Mutations in a minibinder against RimM

The target was the ribosome maturation factor RimM.

Target sequence: MEQYLRQLISIEFTDKKEVYTGFLIDYSDDWILLRNNPVDFILDGFVIIKNKNIERIYRDSDHEFTEKVIRLKGLKTNAKDIIPIKDFNSIISFLDKKYGVFQIAKKSAKSAYLGKLIKLNDEELIIDFLDTKGQFGGELSFNPEKIRVFEFDTDYINSLKLVALDHKK

Starting binder sequence: MESAEELEAALQKLHDLMRVVKREIREAREAGNHDGLEDLRELLFTAKQMELEAQIEMGKARQ

This is the structural model for those sequences.
Amino acid sequence: MEQYLRQLISIEFTDKKEVYTGFLIDYSDDWILLRNNPVDFILDGFVIIKNKNIERIYRDSDHEFTEKVIRLKGLKTNAKDIIPIKDFNSIISFLDKKYGVFQIAKKSAKSAYLGKLIKLNDEELIIDFLDTKGQFGGELSFNPEKIRVFEFDTDYINSLKLVALDHKK
Amino acid sequence: MESAEELEAALQKLHDLMRVVKREIREAREAGNHDGLEDLRELLFTAKQMELEAQIEMGKARQ
Repeated sequence: MEQYLRQLISIEFTDKKEVYTGFLIDYSDDWILLRNNPVDFILDGFVIIKNKNIERIYRDSDHEFTEKVIRLKGLKTNAKDIIPIKDFNSIISFLDKKYGVFQIAKKSAKSAYLGKLIKLNDEELIIDFLDTKGQFGGELSFNPEKIRVFEFDTDYINSLKLVALDHKK
Repeated sequence: MESAEELEAALQKLHDLMRVVKREIREAREAGNHDGLEDLRELLFTAKQMELEAQIEMGKARQ
């Protein structure tokens, strides 16, 4: 991992259903933090990935070209804040305090969940689910051990946060 | 509201589309062909957003 710090990389899980691409900001024994590169030359939010069941971490000539273009455009590849990624509770506390709404993914690539923190203990994470129409109101419970990926500060999340705020007026 | 099966099929079609569009972008760039390249990039971004919306709907449906 150290060799990839501040470089554009891709991370592939053993089930090969998901690939995450981004600039490596930081890592711990349990978590990896990327500046998210979802498509082409776009940087959009951040991704925190569980450091388990990773098939490979790689960088090729396509990554090198993409990184060159991103740097020539002057886009910011790092975070302004120190983001705590040593353990699950620190991640959730940071996401709740700094951003409010975050995205969760489990092992399956078929489902994603947006929401804000209601409760966290050793057995469950409970969020107030934010739907695709910007409406809160559903409670969802997750086993912390089954959560693989967090995303935050993406344009999509920030856009739905604005819709949700407008509903309150 | 679409069923879980309809959402899975949509996700698969979106993944296939994104793979094709990424390849077309790469080939166009390597050939020096800039016609339509920006349109392909916009399509890729739109497909990625549609993928996320389908994933969120799937999460709601599987609750």

All structures and binding effects described here were predicted by computation, not measured in a laboratory.

1. The first candidate, L44R, was computed to be neutral against the starting design, our initial reference. In the binder's second helix, L44 rested against target V39. Arginine kept that contact and added a salt bridge to target D40. The new charge pair brought no clear gain, perhaps because water competes well for charges on a loop, and the reference stayed as it was.

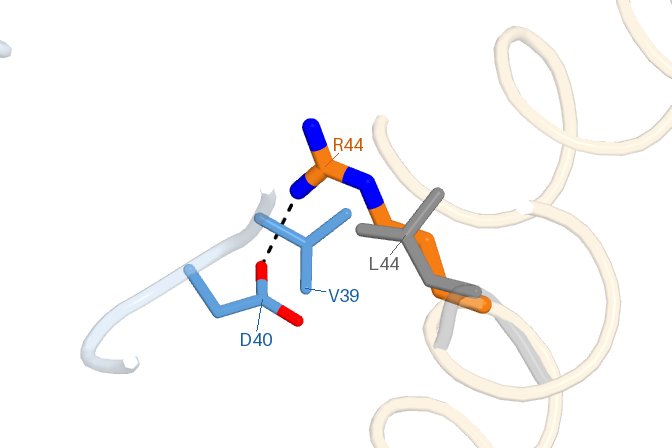
L44R is shown with target V39 and D40, with the old side chain in gray, the new one in orange and target residues in blue. Only one of the repeated predictions is pictured each time, with dashes for its possible hydrogen bonds; a bond that most other predictions lack is treated as absent in the text.

2. R29V/M58Q was computed to be unfavorable. In the first helix, R29 had reached target F65, whereas the shorter valine found no lasting partner. In the second, M58 had lain against target K110 and S111, which glutamine only grazed. Binder E8 also lost its salt bridge to target K110. Either mutation could have been responsible, and neither was kept.

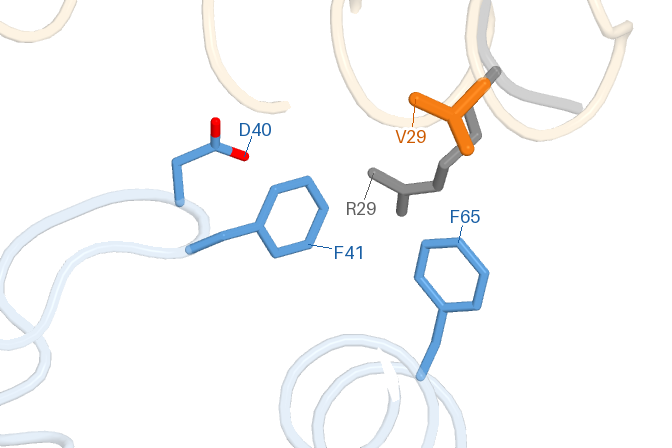
R29V is shown near target D40, F41 and F65.

3. For L11S/I56F, the computed effect was strongly unfavorable. L11, in the first helix, had touched target K110, while I56, in the second, sat among target A112, L114, F129, T132 and Y156. The candidate could not be placed reliably on the target, so its contacts were unknown. A phenyl ring may have overfilled that largely hydrophobic pocket, or serine may have removed nonpolar support. Both were dropped.

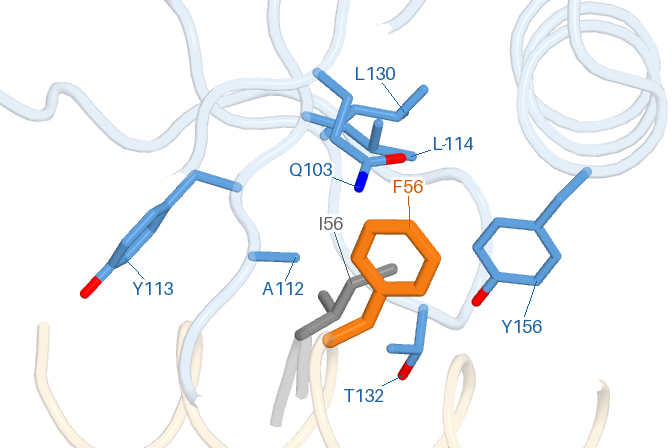
I56F is shown among target residues including A112, L114, T132 and Y156.

4. Q55R/E57D, both in the second helix, was computed to be favorable. R55 preserved glutamine's hydrogen bonds to the backbone of target A109 and A112, stayed against target K110 and S111, and added packing with A109. D57 held the same hydrogen bond to target T132 as glutamate had, and binder R62 gained one to target S111. Arginine's longer chain may have fitted this loop better, although its share could not be separated from aspartate's. This candidate became the reference.

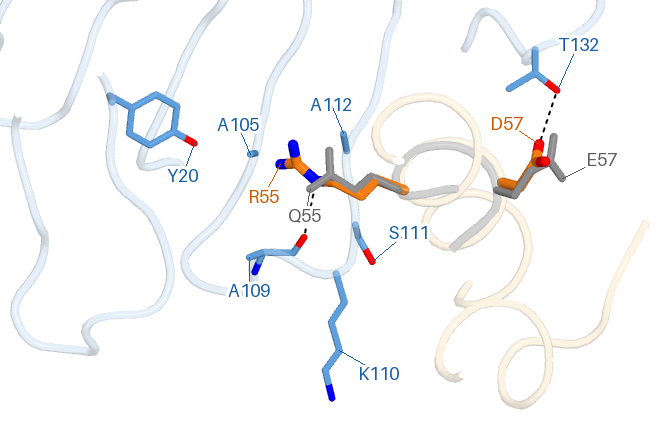
Q55R/E57D is shown with target A109 through A112 and T132.

5. E8D/M58A made no clear computed difference. In the first helix, E8 had formed a salt bridge with target K110, but aspartate, one carbon shorter, hardly reached it. Alanine likewise gave up most of methionine's contact with target K110 and S111. The contacts did not explain why these losses were tolerated, and the reference was unchanged.

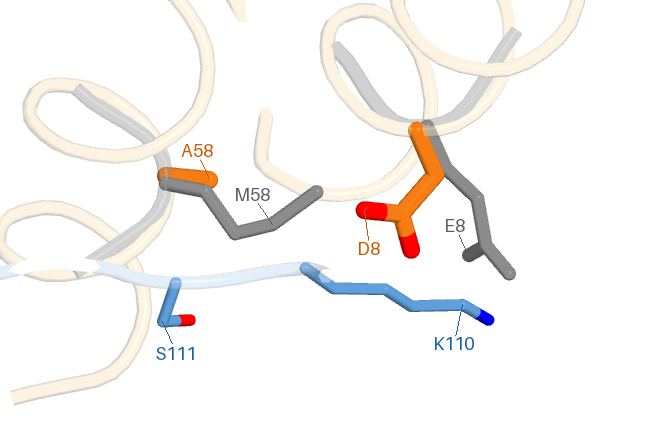
E8D/M58A is shown beside target K110 and S111.

6. The computed effect of R29Y/L52M was unfavorable. In this reference, binder R29 formed a salt bridge with target D40, which tyrosine exchanged for contact with target F41. In the second helix, M52 kept leucine's contact with target Y156 and also reached Q103, while binder K48 came away from target P38. The lost charge pair or methionine's greater flexibility may have outweighed the new contacts. The pair was set aside.

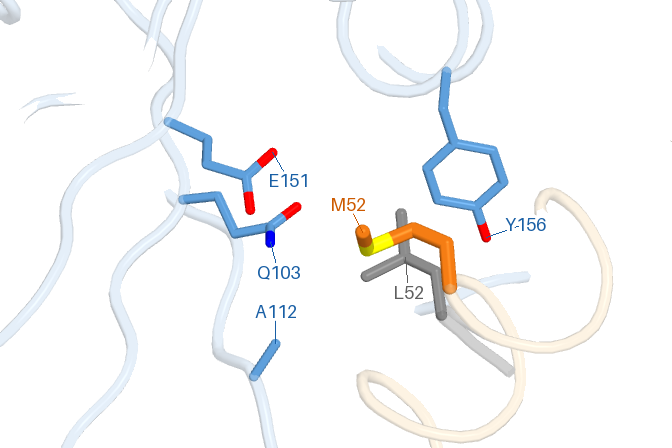
L52M is shown with target Q103, A112, E151 and Y156.

7. K48Y/R55Q was computed to be neutral. Tyrosine, in the second helix, lay against target P38 and V39 as lysine had, and added a hydrogen bond to target D44. The restored glutamine kept its bonds to the target backbone but lost packing with A109, S111 and A112, and binder F45 left target V39. A gain at one position may have offset a loss at the other. The reference retained K48 and R55.

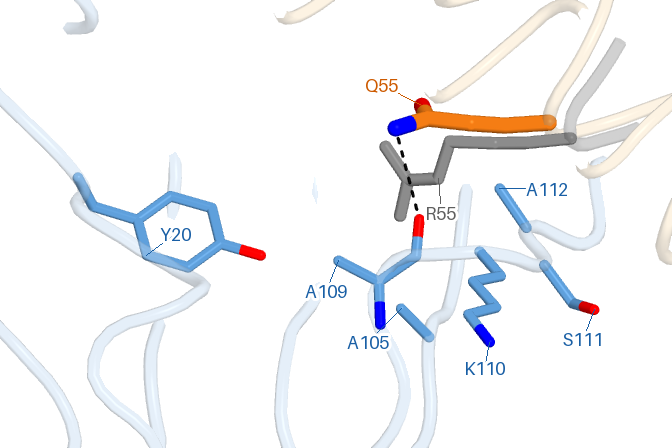
R55Q is shown with target Y20, A105 and A109 through A112.

8. R55Q/G59M was computed to be strongly unfavorable and was discarded. Q55 kept most of arginine's contacts. Near the end of the second helix, G59 had only skimmed target S111, A112 and Y113; methionine pressed against target Y113, F129 and L140, and binder Q63 lost its own contact with L140. Since R55Q had also appeared in a neutral candidate, crowding by methionine seemed the likelier cause, though it was never tested alone.

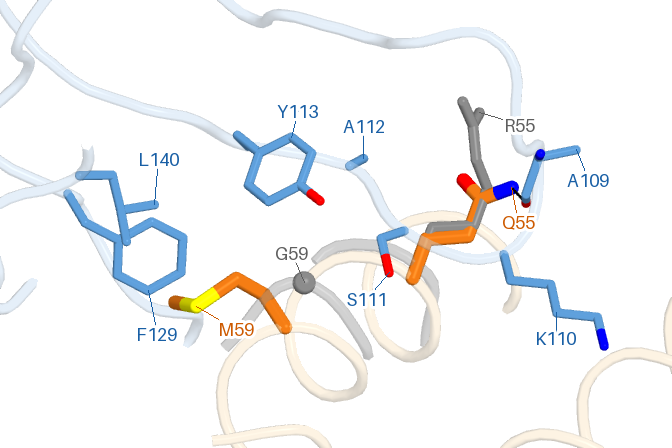
R55Q/G59M is shown with target A109 through Y113, F129 and L140.

9. F45Y/E51R/M58I/G59A, all in the second helix, had a favorable computed effect. E51 had lacked a consistent partner, and reversing its charge produced a salt bridge to target E18. A59 reached target Y113 and F129 with just a methyl group, suggesting room for a small side chain. Y45 kept target V39 but lost I42, and I58 only brushed target K110 and S111. Target S111 gained a backbone hydrogen bond from binder R55 and lost its bond with binder R62. No single mutation could be credited, and all four entered the new reference.

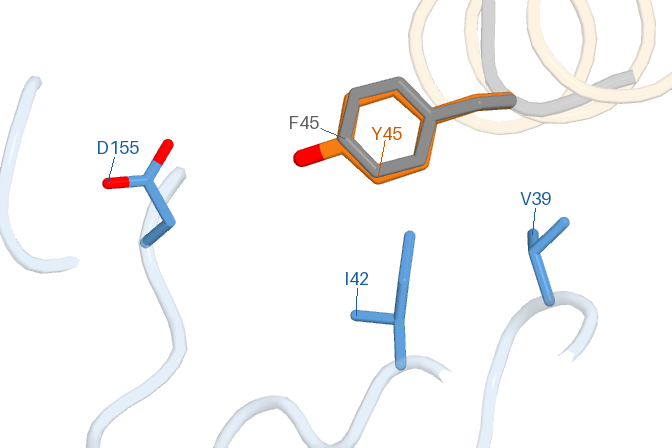
F45Y is shown with target V39, I42 and D155.

10. L11M/R55G was computed to be unfavorable. Methionine touched target K110 much as leucine had, but glycine gave up the hydrogen bonds to the backbone of target A109, S111 and A112, along with most of the packing there. Binder E8 lost its salt bridge and binder K48 left target P38 and V39, although some contacts formed elsewhere. Glycine plausibly both released the target loop and loosened the binder's helix, but a cost from methionine could not be excluded. The reference stood.

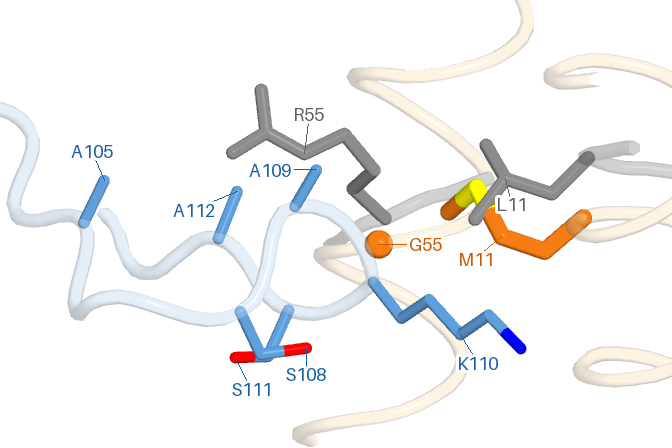
L11M/R55G is shown with target A105 and S108 through A112.

11. For R29F/L52Q, the computed result was unfavorable. Phenylalanine stayed against target F65 but could not make the salt bridge that R29 now formed with target D62. Q52 still touched target Y156 and replaced packing against target Q103 with a hydrogen bond. Elsewhere, binder R26 paired with target D62, and binder Y45 traded target V39 for a bond to D155. Removing the charge, or putting an amide in a nonpolar contact, may have cost more than these bonds returned. Neither mutation was retained.

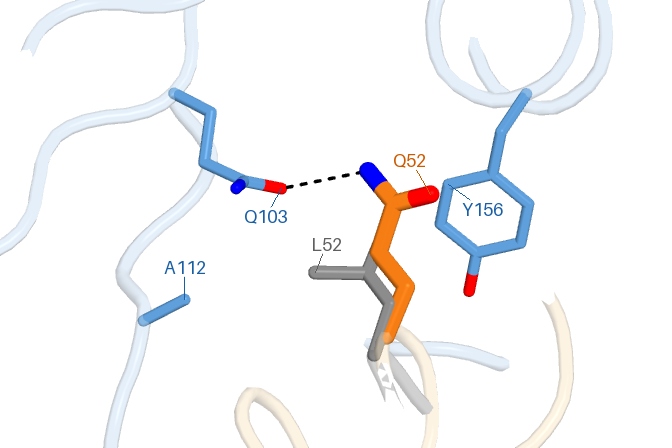
L52Q is shown with target Q103, A112 and Y156.

12. K48Y/E53H was computed to be favorable and gave the next reference. Y48 stayed against target P38 and V39, exchanging lysine's hydrogen bond to the P38 backbone for one to target D44. Further along the second helix, H53 kept glutamate's contacts with target T132 and Y156 and added a hydrogen bond to Y156. Binder Y45 shifted from target V39 to I42, and both it and binder Q49 bonded to target D155. Rings able to pack and hydrogen-bond at once seemed to suit this surface, though the mutations were not separated.

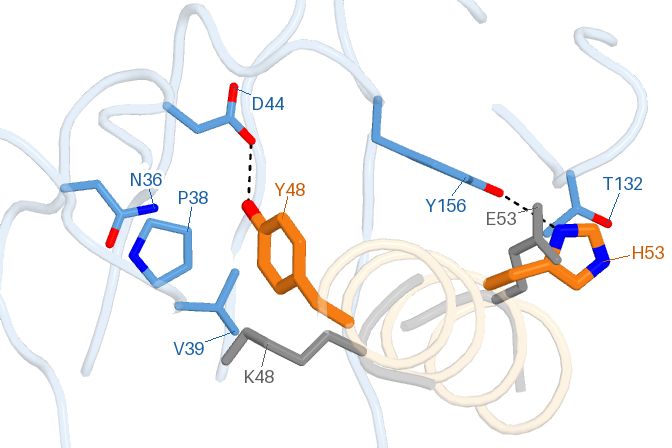
K48Y/E53H is shown with target N36, P38, V39, D44, T132 and Y156.

13. On its own, E8D was computed to be unfavorable. Aspartate kept the charge but lost the salt bridge and nearly all contact with target K110, suggesting that glutamate's reach mattered. The same mutation had been tolerated alongside M58A in candidate 5, so its cost apparently depended on the surrounding sequence. E8 stayed.

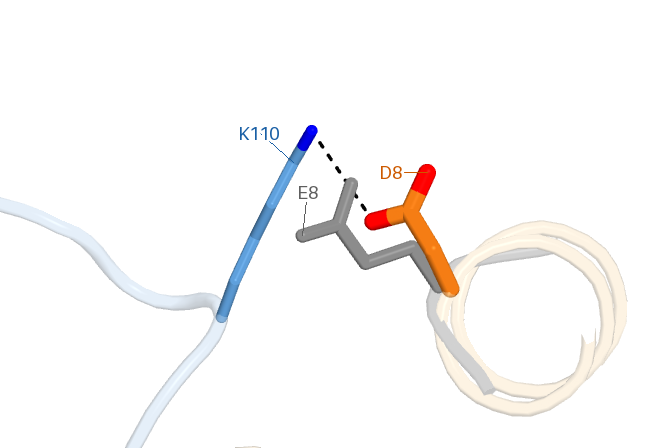
E8D is shown beside target K110.

14. The computed effect of L52T/I56Q was strongly unfavorable. Threonine kept target Y156 but no longer reached Q103. Glutamine touched target L114 and bonded to the backbone of L130, but surrendered isoleucine's contacts with target A112, F129, T132 and Y156. Binder Q49 also left target Y156, and binder R55 lost its bond to target S111. A hydrogen bond was probably poor compensation for so much hydrophobic packing, and the pair was rejected.

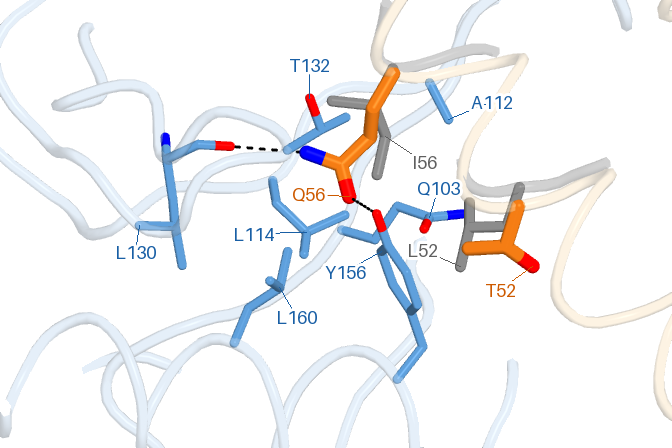
L52T/I56Q is shown among target residues including Q103, L114, L130 and Y156.

15. Y45W was computed to be neutral. Tyrosine had touched target I42 and hydrogen-bonded to D155; the larger tryptophan spread over target V39, I42 and D44 without that bond. Binder Y48 lost its hydrogen bond to target D44, and binder Q49 its contact with target Y156. Broader packing may have roughly balanced these losses, and the reference kept Y45.

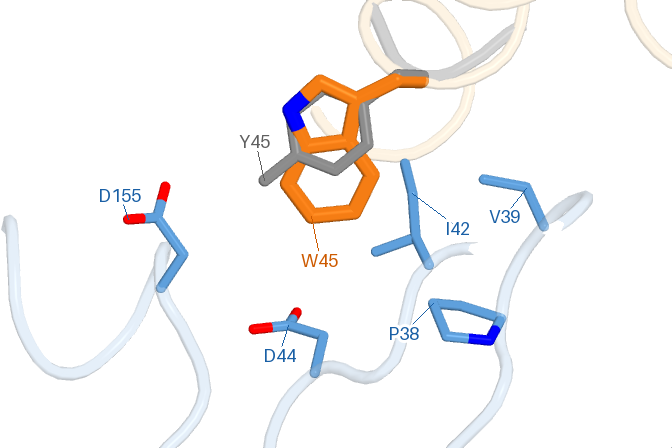
Y45W is shown with target P38, V39, I42, D44 and D155.

16. L44H was computed to be favorable and was carried forward. Histidine preserved leucine's contact with target V39 while also lying against target D40 and hydrogen-bonding to it. Binder Y45 regained target V39 as binder Y48 left it, and binder R41 lost its salt bridge to target D40. Arginine had engaged the same aspartate without benefit in candidate 1, so a compact polar ring may have fitted better than a long charged chain, although the references differed.

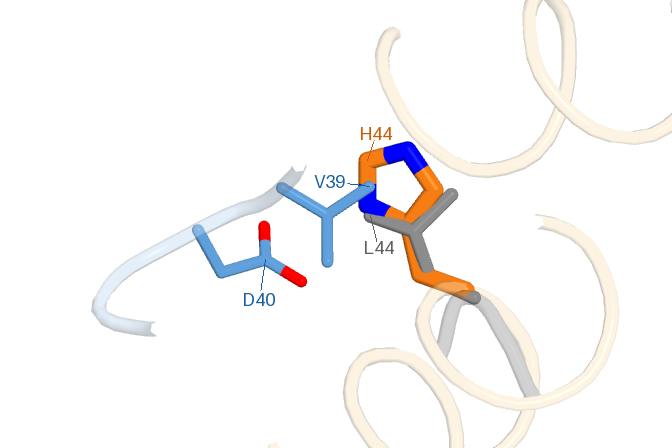
L44H is shown with target V39 and D40.

17. L14I/Q63H was computed to be neutral. Neither leucine nor isoleucine at position 14, in the first helix, made lasting contact with the target. At the binder's tail, histidine leaned on target L140 as glutamine had. The interface was essentially unchanged, and neither mutation was adopted.

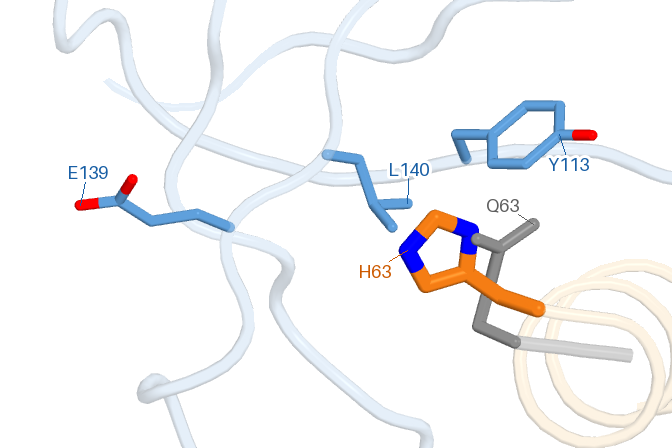
Q63H is shown with target Y113, E139 and L140.

The best design overall was candidate 16, carrying L44H/F45Y/K48Y/E51R/E53H/Q55R/E57D/M58I/G59A. It was computed to be far more favorable than the starting design, and its interface was predicted with confidence.

Final binder sequence: MESAEELEAALQKLHDLMRVVKREIREAREAGNHDGLEDLRELHYTAYQMRLHARIDIAKARQ

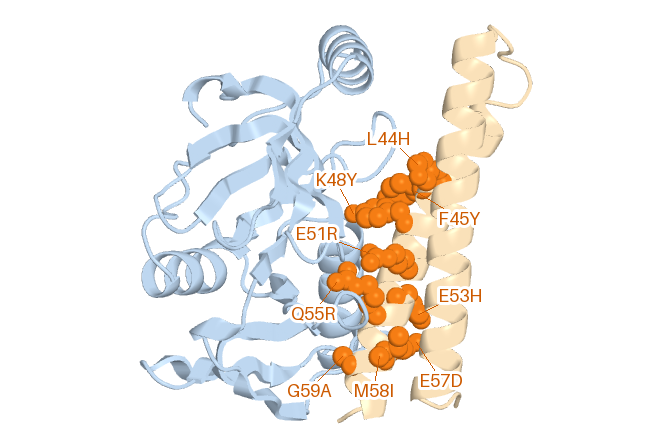
The whole final complex is shown with the target in pale blue, the binder in pale orange and the side chains that differ from the start as orange spheres.

Taken together, the predictions favored a binder whose second helix carried most of the interface. At its center were aliphatic side chains: L52 against target Q103 and Y156, and I56 among target A112, L114, F129, T132 and Y156. Beside them, a long R55 followed the target loop from A109 to A112 and bonded to its backbone, while a small A59 met target Y113 and F129. Polar rings were favored at binder H44, Y45, Y48 and H53, which hydrogen-bonded to target D40, D155, D44 and Y156, respectively. Around these, binder D57 bonded to target T132, and opposite charges paired binder E8 with target K110, R26 and R29 with target D62, R51 with target E18, and K60 with target D131.

The predictions argued against making positions 52 and 56 polar and against shortening E8 in the later design. They also disfavored candidates with a bulky residue at 56 or 59, glycine at 55, or an uncharged replacement for R29. Apart from E8D, those warnings came from paired mutations, and of the retained changes only L44H was shown to be favorable by itself.